Redesigning a nanobody against a SnoaL-like protein

The site on this SnoaL-like domain-containing protein from Rhodothermales poses a problem of shape and desolvation. Alanine-rich helical surface lies among aromatic side chains, prolines and charged loops, so a binder has to cover nonpolar patches without stranding the polar groups beside them. The binder here was a 115-residue nanobody, numbered sequentially along its chain. All structures were computed, and every effect on binding came from a calculation rather than an experiment.

Target sequence: MPYRPDIETTLARFADAWNTDDPDRRWSLVHSCAAGEVTYLGPASPRPVEGQAALAAFLGLPDDEPSDEPPHVEIGPIDLLHDWVRAAWRRTAGEEARTGLLVARVDREHRLVEILHFVD

Starting nanobody: QVQLVESGGGLVQAGGSLRLSCAASGFISNIVFAAWYRQAPGKEREWVAAIFIGLGIIKYADSVKGRFTISRDNAKNTVYLQMNSLKPEDTAVYYCYVITDNPYWGQGTQVTVSA

Co-folded model of the target and the binder:
């Protein structure tokens, strides 16, 4: 096995999982960047999203906001504190933009274990 | 290997209705998420409807809102797409996509809506 990815790569894969409209690619990306026991807490989910399967499904849900252009998520820059990551989050769709903050814990393989998503 | 099998497709006149079903050919774990996609000739595959069972979230593409309803039969582990007020532009092959502990695609069922 190659060396583990750096954390920037992990978060880039997570952004790619948000951005793809191919559910097979999304499934693969989530498995490459998140732990099996991953949890995600964010404002669009009424309950915690638990596990890779649920996370892949959740990232694939369409937005409530209509747009002529596909949405695009960017994650970064990042800030590290031991096993914790703080990263800027930005989502654009046409002329609309949303910003927020991701706070996540990673494991020794640099996979996401716990994700807190704050939207401004 | 378990396969999802779609049924209920066919030829229907505009304004008509069809109900698609999606069921596993064998045993699968409980469904966490199900979606319907469709692909018309010469076009990219597009999502149509999705249901996230554990979170109680249901979403539809704008083009089908108010006309299509996705649902699930808890006892049969089966997913449905009720399609009402069908239009010629709904003509496509419809695919079921289901996530349990693994993702599964159906083989597709043709829906043809004549003017």
């Amino acid at each position: 096995m190659p060396y583990r990815p750096d954390i920037e790569t992990t978060l880039a894969r997570f952004a790619d999982a948000w951005n793809t409209d191919d559910p097979d690619r999304r499934w693969s990306l989530v498995h490459s960047c998140a732990a099996g026991e991953v949890t995600y807490l964010g404002p669009a989910s009424p309950r915690p999203v638990e596990g890779q399967a649920a996370l892949a499904a959740f990232l694939g849900l369409p937005d409530d906001e209509p747009s002529d252009e596909p949405p695009h998520v960017e994650i970064g820059p990042i800030d590290l504190l031991h096993d914790w990551v703080r990263a800027a989050w930005r989502r654009t769709a046409g002329e609309e933009a949303r910003t927020g903050l991701l706070v996540a814990r990673v494991d020794r393989e640099h996979r996401l274990v716990e994700i807190l998503h704050f939207v401004d | 290997q378990v396969q999802l099998v779609e049924s209920g497709g066919g030829l229907v006149q505009a304004g008509g209705s069809l109900r698609l079903s999606c069921a596993a050919s064998g045993f699968i774990s409980n469904i966490v998420f199900a979606a319907w996609y469709r692909q018309a000739p010469g076009k990219e595959r597009e999502w149509v409807a999705a249901i996230f069972i554990g979170l109680g979230i249901i979403k539809y593409a704008d083009s089908v809102k108010g006309r299509f309803t996705i649902s699930r039969d808890n006892a049969k582990n089966t997913v449905y797409l009720q399609m009402n007020s069908l239009k010629p532009e709904d003509t496509a092959v419809y695919y079921c996509y289901v996530i349990t502990d693994n993702p599964y695609w159906g083989q597709g069922t043709q829906v043809t809506v004549s003017a």

In the starting model, the nanobody's CDR1 and CDR2 covered the target from Ala54 to Leu61, while CDR3 lay against target Pro23, Trp27, Ala53 and Ala57. Framework residues reached the target's Pro23, Asp24, Pro62 and Asp64. This design served as the initial lead.

Binding-wise, the variant with F33L in CDR1 and L55D and I57T in CDR2 was predicted to be impaired. Leu33 still met target Ala57, but Asp55 traded target Phe58 for Pro46, and Thr57 only grazed target Leu61. Polar side chains probably covered this greasy patch poorly, although no single mutation could be blamed.

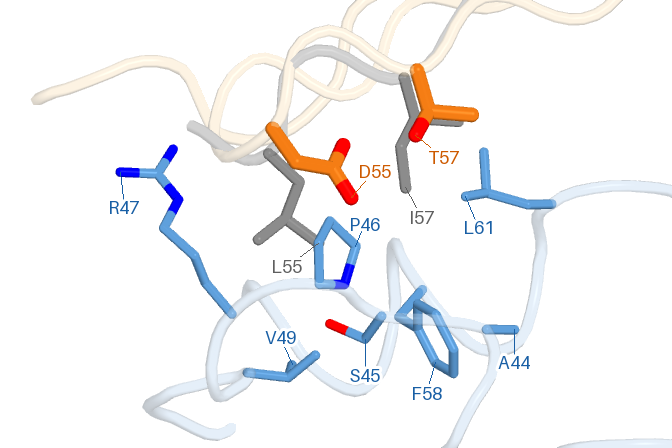
L55D and I57T near target Pro46, Phe58 and Leu61, with old side chains gray, new ones orange and target residues blue. Here and below, any dashes link polar atoms that lie close in one sampled model; the text follows the consensus of the predictions, so the two can differ.

Introducing I99F in CDR3 brought a large decline in predicted binding. Ile99 had nestled among target Trp27, Ala53 and Ala57, whereas the phenylalanine variant could not be placed with confidence. A rigid ring may have been too bulky for that space.

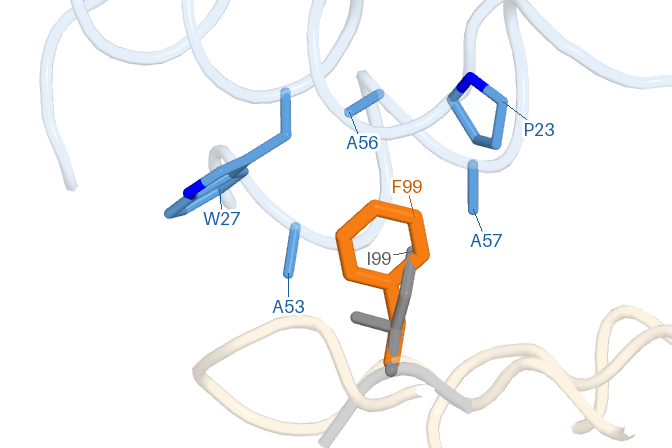
I99F with target Trp27, Ala53 and Ala57.

In terms of computed binding, F52I in CDR2 with Y97E and P103L in CDR3 put the design on par with the current lead. Ile52 lost target Ala54 but kept Ala57, Phe58 and Leu61. Glu97 still rested on target Pro23, and Leu103 on Trp27. Most of the packing survived, though opposing effects could have cancelled.

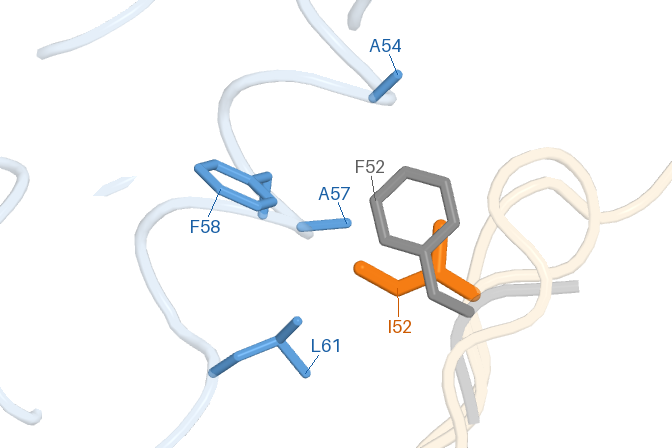
F52I with target Ala54, Ala57, Phe58 and Leu61.

G54P in CDR2 was expected to strengthen the complex. Gly54 had hardly reached target Arg47; with proline, the backbone hydrogen-bonded to it, and neighboring Leu55 gained packing against target Ser45 and Pro46. Proline restricts backbone rotation and plausibly held CDR2 in a shape that fitted this target loop. The mutation was carried forward.

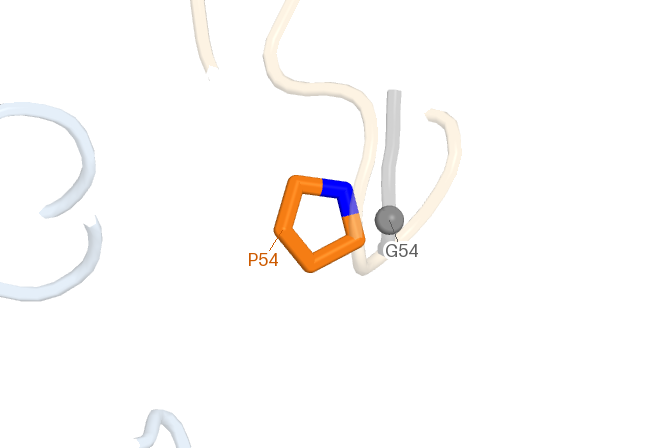
G54P, with no target residue close enough to be drawn.

Carrying F33W, the nanobody was predicted to attach less firmly. The indole kept target Ala57 and reached Leu61, while binder Val32 shifted from target Ala54 to Ala53. The larger ring may have nudged CDR1 out of its preferred seat.

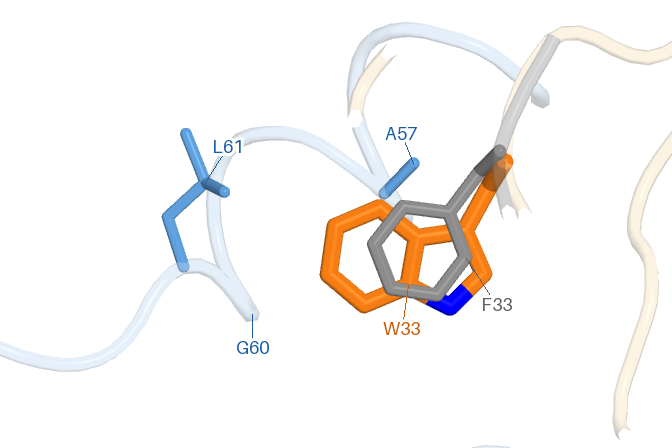
F33W with target Ala57, Gly60 and Leu61.

D101W in CDR3, as modelled, impaired binding severely. Asp101 had only brushed target Trp27, and the tryptophan merely skimmed Trp27 and Ala53. It added a large nonpolar surface with little to bury it against, but these contacts did not explain the size of the loss.

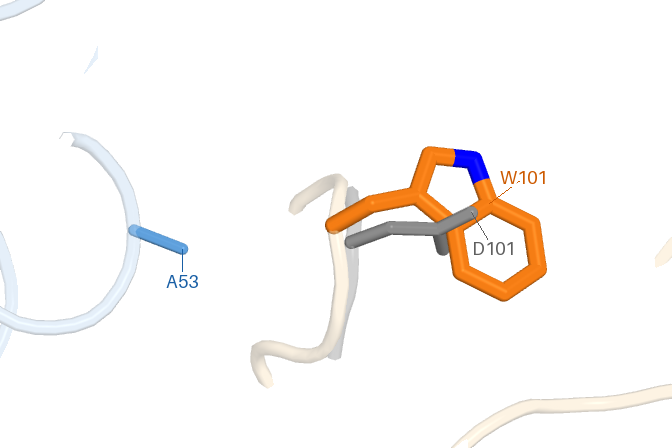
D101W with target Ala53.

For binding, the Y97G variant was computed to be much worse. In the current lead, Tyr97 packed on target Pro23 and hydrogen-bonded to its backbone. Glycine did neither, and binder Ile99 also lost target Trp27. Removing the side chain probably left a gap and loosened the base of CDR3.

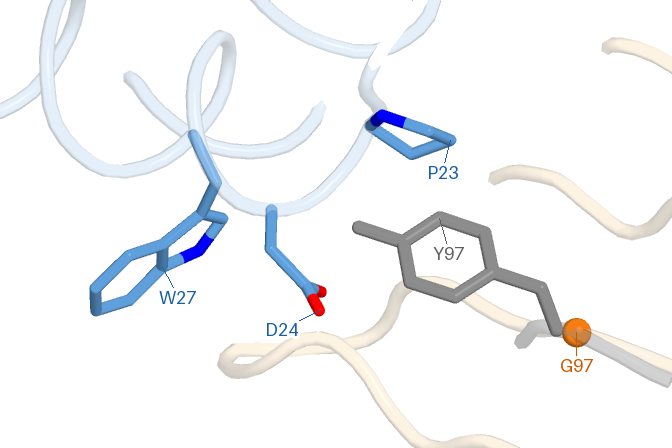
Y97G with target Pro23, Asp24 and Trp27.

With I99L came an improvement in predicted binding. Leucine kept target Trp27 and Ala53 and let go of Ala57, while binder Asp101 gained a backbone hydrogen bond to Trp27. The isomers differ in where they branch, so moving the branch away from the backbone may have let CDR3 settle more comfortably. Leu99 joined Pro54 in the lead.

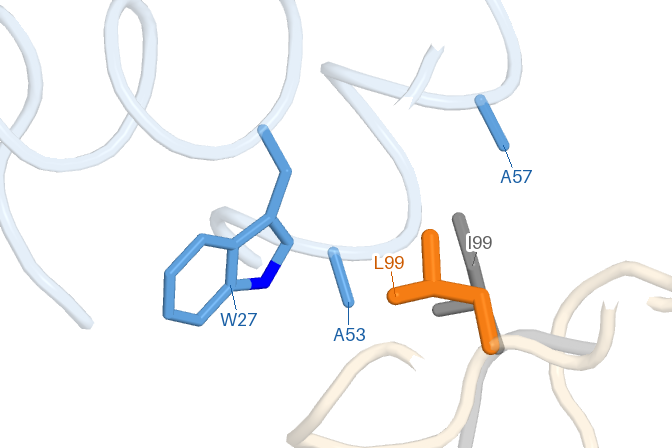
I99L with target Trp27, Ala53 and Ala57.

Together, F52I, K59Y and P103I made the design far inferior to the current lead in predicted binding. Ile52 lost target Ala54 and Phe58, and Tyr59 kept target Pro62 but gave up the lysine's salt bridge to Asp64. Ile103 added target Asp24 to its Trp27 contact, while binder Leu55 left the target's Ser45 to Arg47 stretch for Val49. F52I had been tolerated in other company, so the lost charge pair and rearranged CDR2 were plausible causes, though neither was isolated.

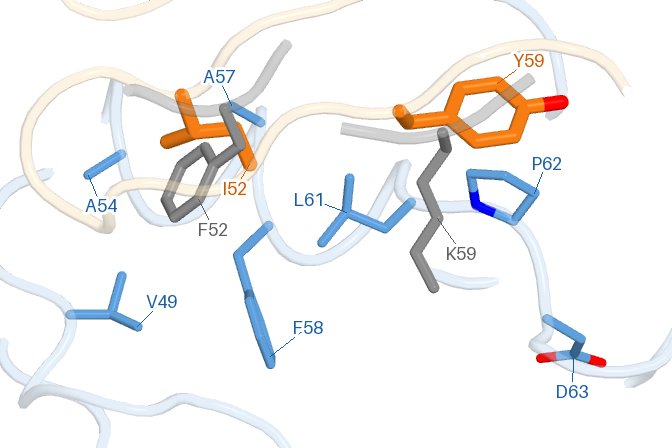
F52I and K59Y with target Ala54, Ala57, Phe58, Leu61 and Pro62.

F52Y was expected to leave the complex about as stable as before. Tyrosine preserved the phenylalanine's packing and added a hydrogen bond to the backbone of target Ala54, while binder Asp101 lost its bond to Trp27. A hydroxyl must shed water to bond at an interface, which may have left little net gain.

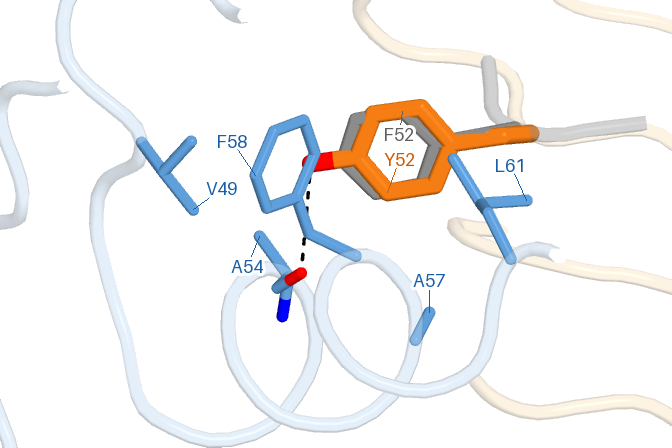
F52Y with target Ala54, Ala57, Phe58 and Leu61.

Bearing F33Y, I53V and N102G, one in each CDR, the nanobody was predicted to hold the target more firmly. Tyr33 sat on target Ala57 as phenylalanine had, position 53 still made no lasting contact, and position 102 still only grazed target Trp27. Binder Val32 gained target Ala53, as it had in less successful designs, and Asp101 lacked its bond to Trp27. The contacts did not explain the gain, and all three mutations went forward with the credit undivided.

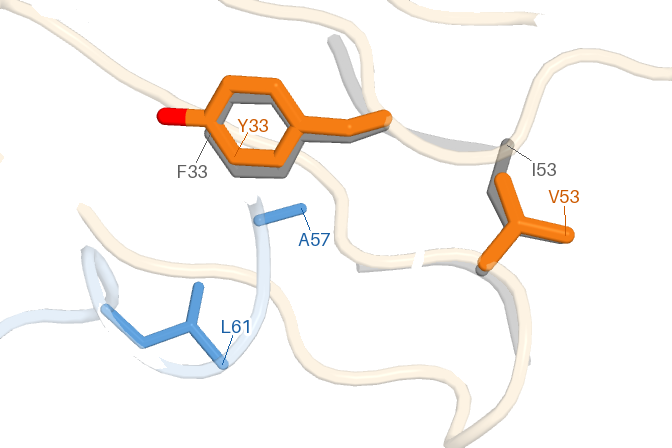
F33Y and I53V with target Ala57 and Leu61.

Modelling G56D in CDR2 left binding essentially unaffected. Neither glycine nor aspartate made a steady contact with the target, so the new charge presumably stayed in water.

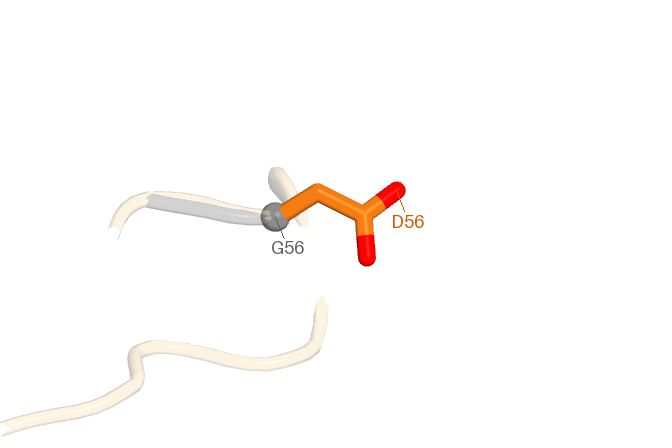
G56D, with no target residue close enough to be drawn.

The I57K variant was about unchanged in predicted binding. Ile57 had packed on target Leu61, whereas lysine hydrogen-bonded to the backbone of target Ala44. One interaction seemed to compensate for the other, suggesting that this position need not be hydrophobic.

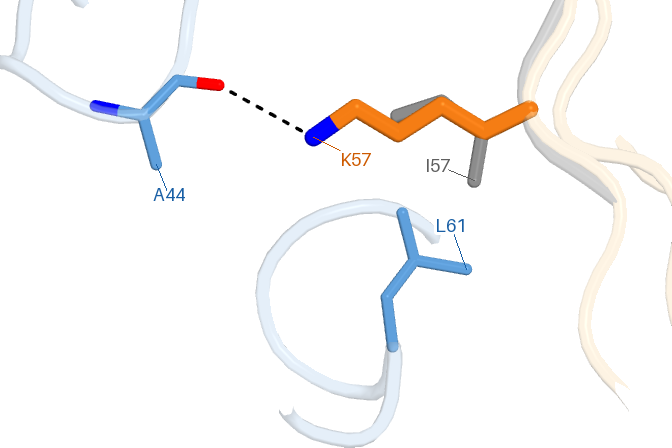
I57K with target Ala44 and Leu61.

Introducing L99I, a return to the starting residue, produced a decline in computed binding. Isoleucine regained target Ala57 and binder Asp62 picked up target Pro66, but binder Val32 lost target Ala53. The preference for leucine thus held in a second background, apparently reflecting fit more than the extent of contact.

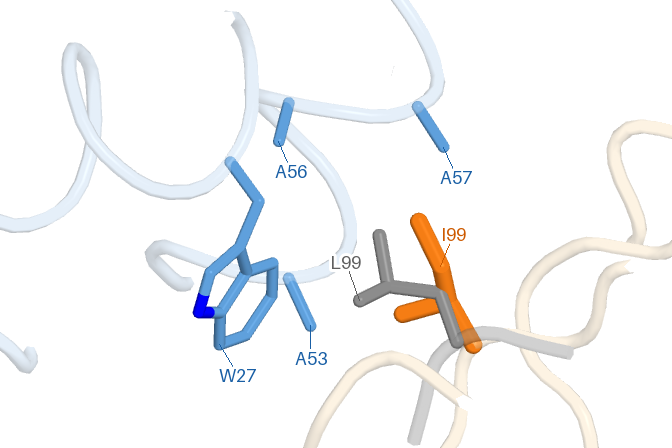
L99I with target Trp27, Ala53 and Ala57.

As for Y33L, it left the design level with the current lead in predicted binding. Leucine still covered target Ala57, which binder Leu99 now touched as well. An aromatic ring seemed unnecessary here, which pointed tentatively to the CDR2 mutations as the cause of the first design's loss.

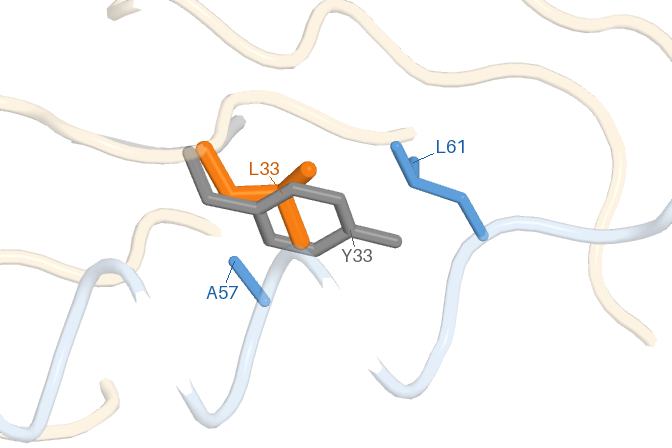
Y33L with target Ala57 and Leu61.

F52H was expected to make little difference to the complex. Histidine retained the packing on target Ala54, Ala57, Phe58 and Leu61 and, like tyrosine, hydrogen-bonded to the Ala54 backbone. A flat ring, polar or not, appeared sufficient, and again the added bond brought no clear benefit.

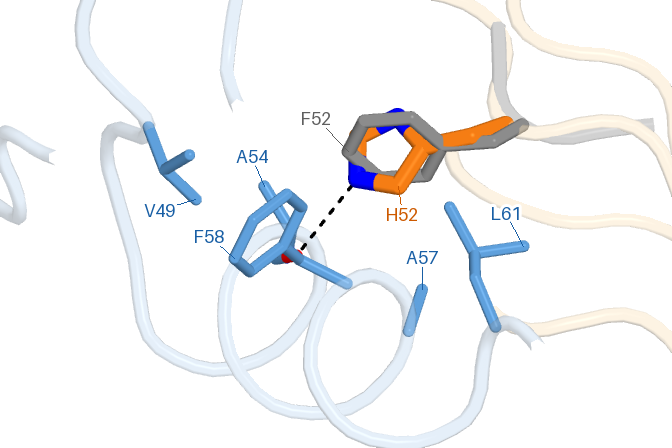
F52H with target Ala54, Ala57, Phe58 and Leu61.

Carrying S29G in CDR1, the nanobody was predicted to attach with about equal firmness. The position had no stable target contact before or after, so the serine probably contributed little.

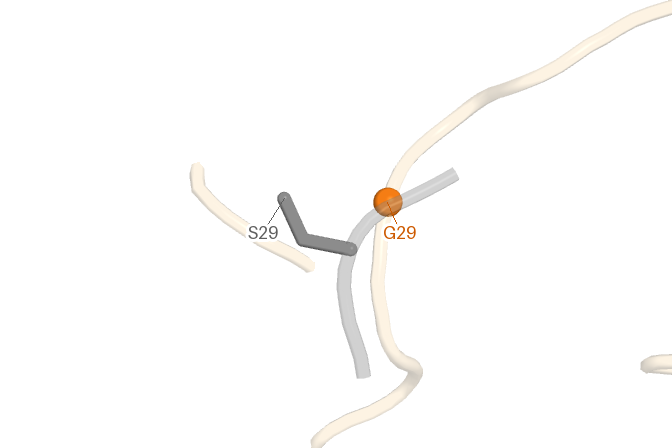
S29G, with no target residue close enough to be drawn.

In the model, L99M had no appreciable effect on binding. Methionine packed on target Trp27 and Ala53 as leucine had, although binder Val32 lost target Ala54. Like leucine, it is nonpolar and unbranched next to the backbone, consistent with the shape preference inferred earlier.

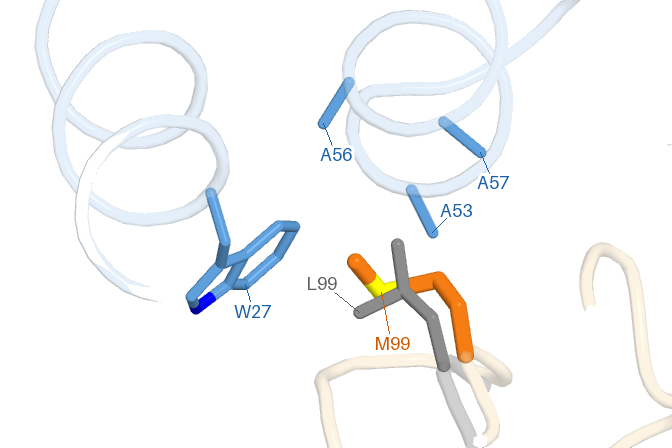
L99M with target Trp27, Ala53 and Ala57.

Binding-wise, the Y97K variant was predicted to be greatly impaired. Lysine kept both the packing on target Pro23 and the hydrogen bond to its backbone, and even added a salt bridge to Asp24, so the contacts did not account for the result. Partly burying a positive charge may have cost more than the bridge repaid. Glutamate had been tolerated here alongside other mutations, so charge as such was not excluded.

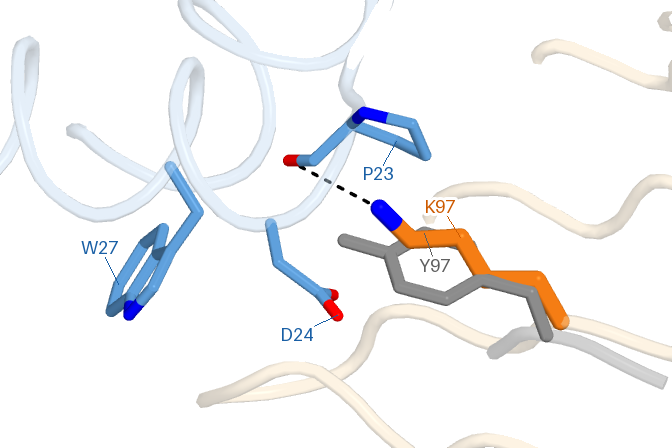
Y97K with target Pro23, Asp24 and Trp27.

The best design overall combined F33Y, I53V, G54P, I99L and N102G. Its interface was modelled with confidence, and its predicted binding was far better than that of the starting nanobody.

Final nanobody: QVQLVESGGGLVQAGGSLRLSCAASGFISNIVYAAWYRQAPGKEREWVAAIFVPLGIIKYADSVKGRFTISRDNAKNTVYLQMNSLKPEDTAVYYCYVLTDGPYWGQGTQVTVSA

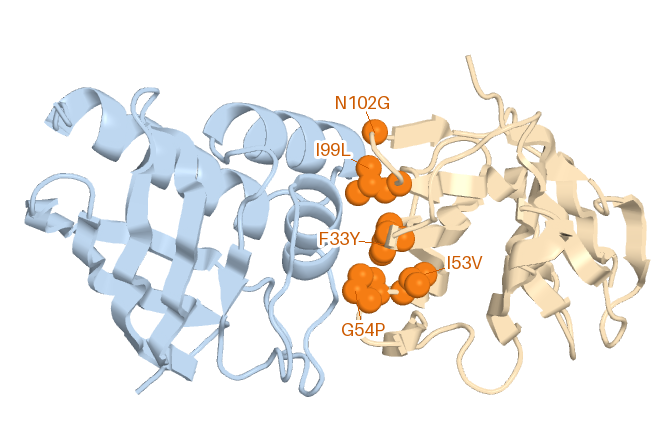
The whole final complex, with the target pale blue, the binder pale orange and side chains that differ from the start as orange spheres.

Taken together, the predictions favored a close fit over added bulk. Against target Trp27 and Ala53, binder position 99 did best with leucine or methionine, worse with isoleucine and far worse with phenylalanine. Against target Pro23, they favored keeping Tyr97 and avoiding glycine or lysine. Over the target's Ala54 to Leu61 patch, position 52 accepted phenylalanine, tyrosine or histidine, and position 33 suited a medium-sized residue such as tyrosine or leucine, but not tryptophan. Tryptophan was also strongly disfavored at position 101.

At the target's Ser45 to Arg47 loop, the models favored Pro54, with Leu55 packing beside it. Keeping Leu55 and the salt bridge from Lys59 to target Asp64 looked prudent, though each was changed only in combination. Binder Val32, Tyr37, Trp47 and Trp105 also lined the interface but went untested, while positions 29, 56 and 57 offered some freedom. An extra hydrogen bond or salt bridge was no guarantee of better predicted binding; the clearest individual gains appeared to come from loop shape and side-chain fit.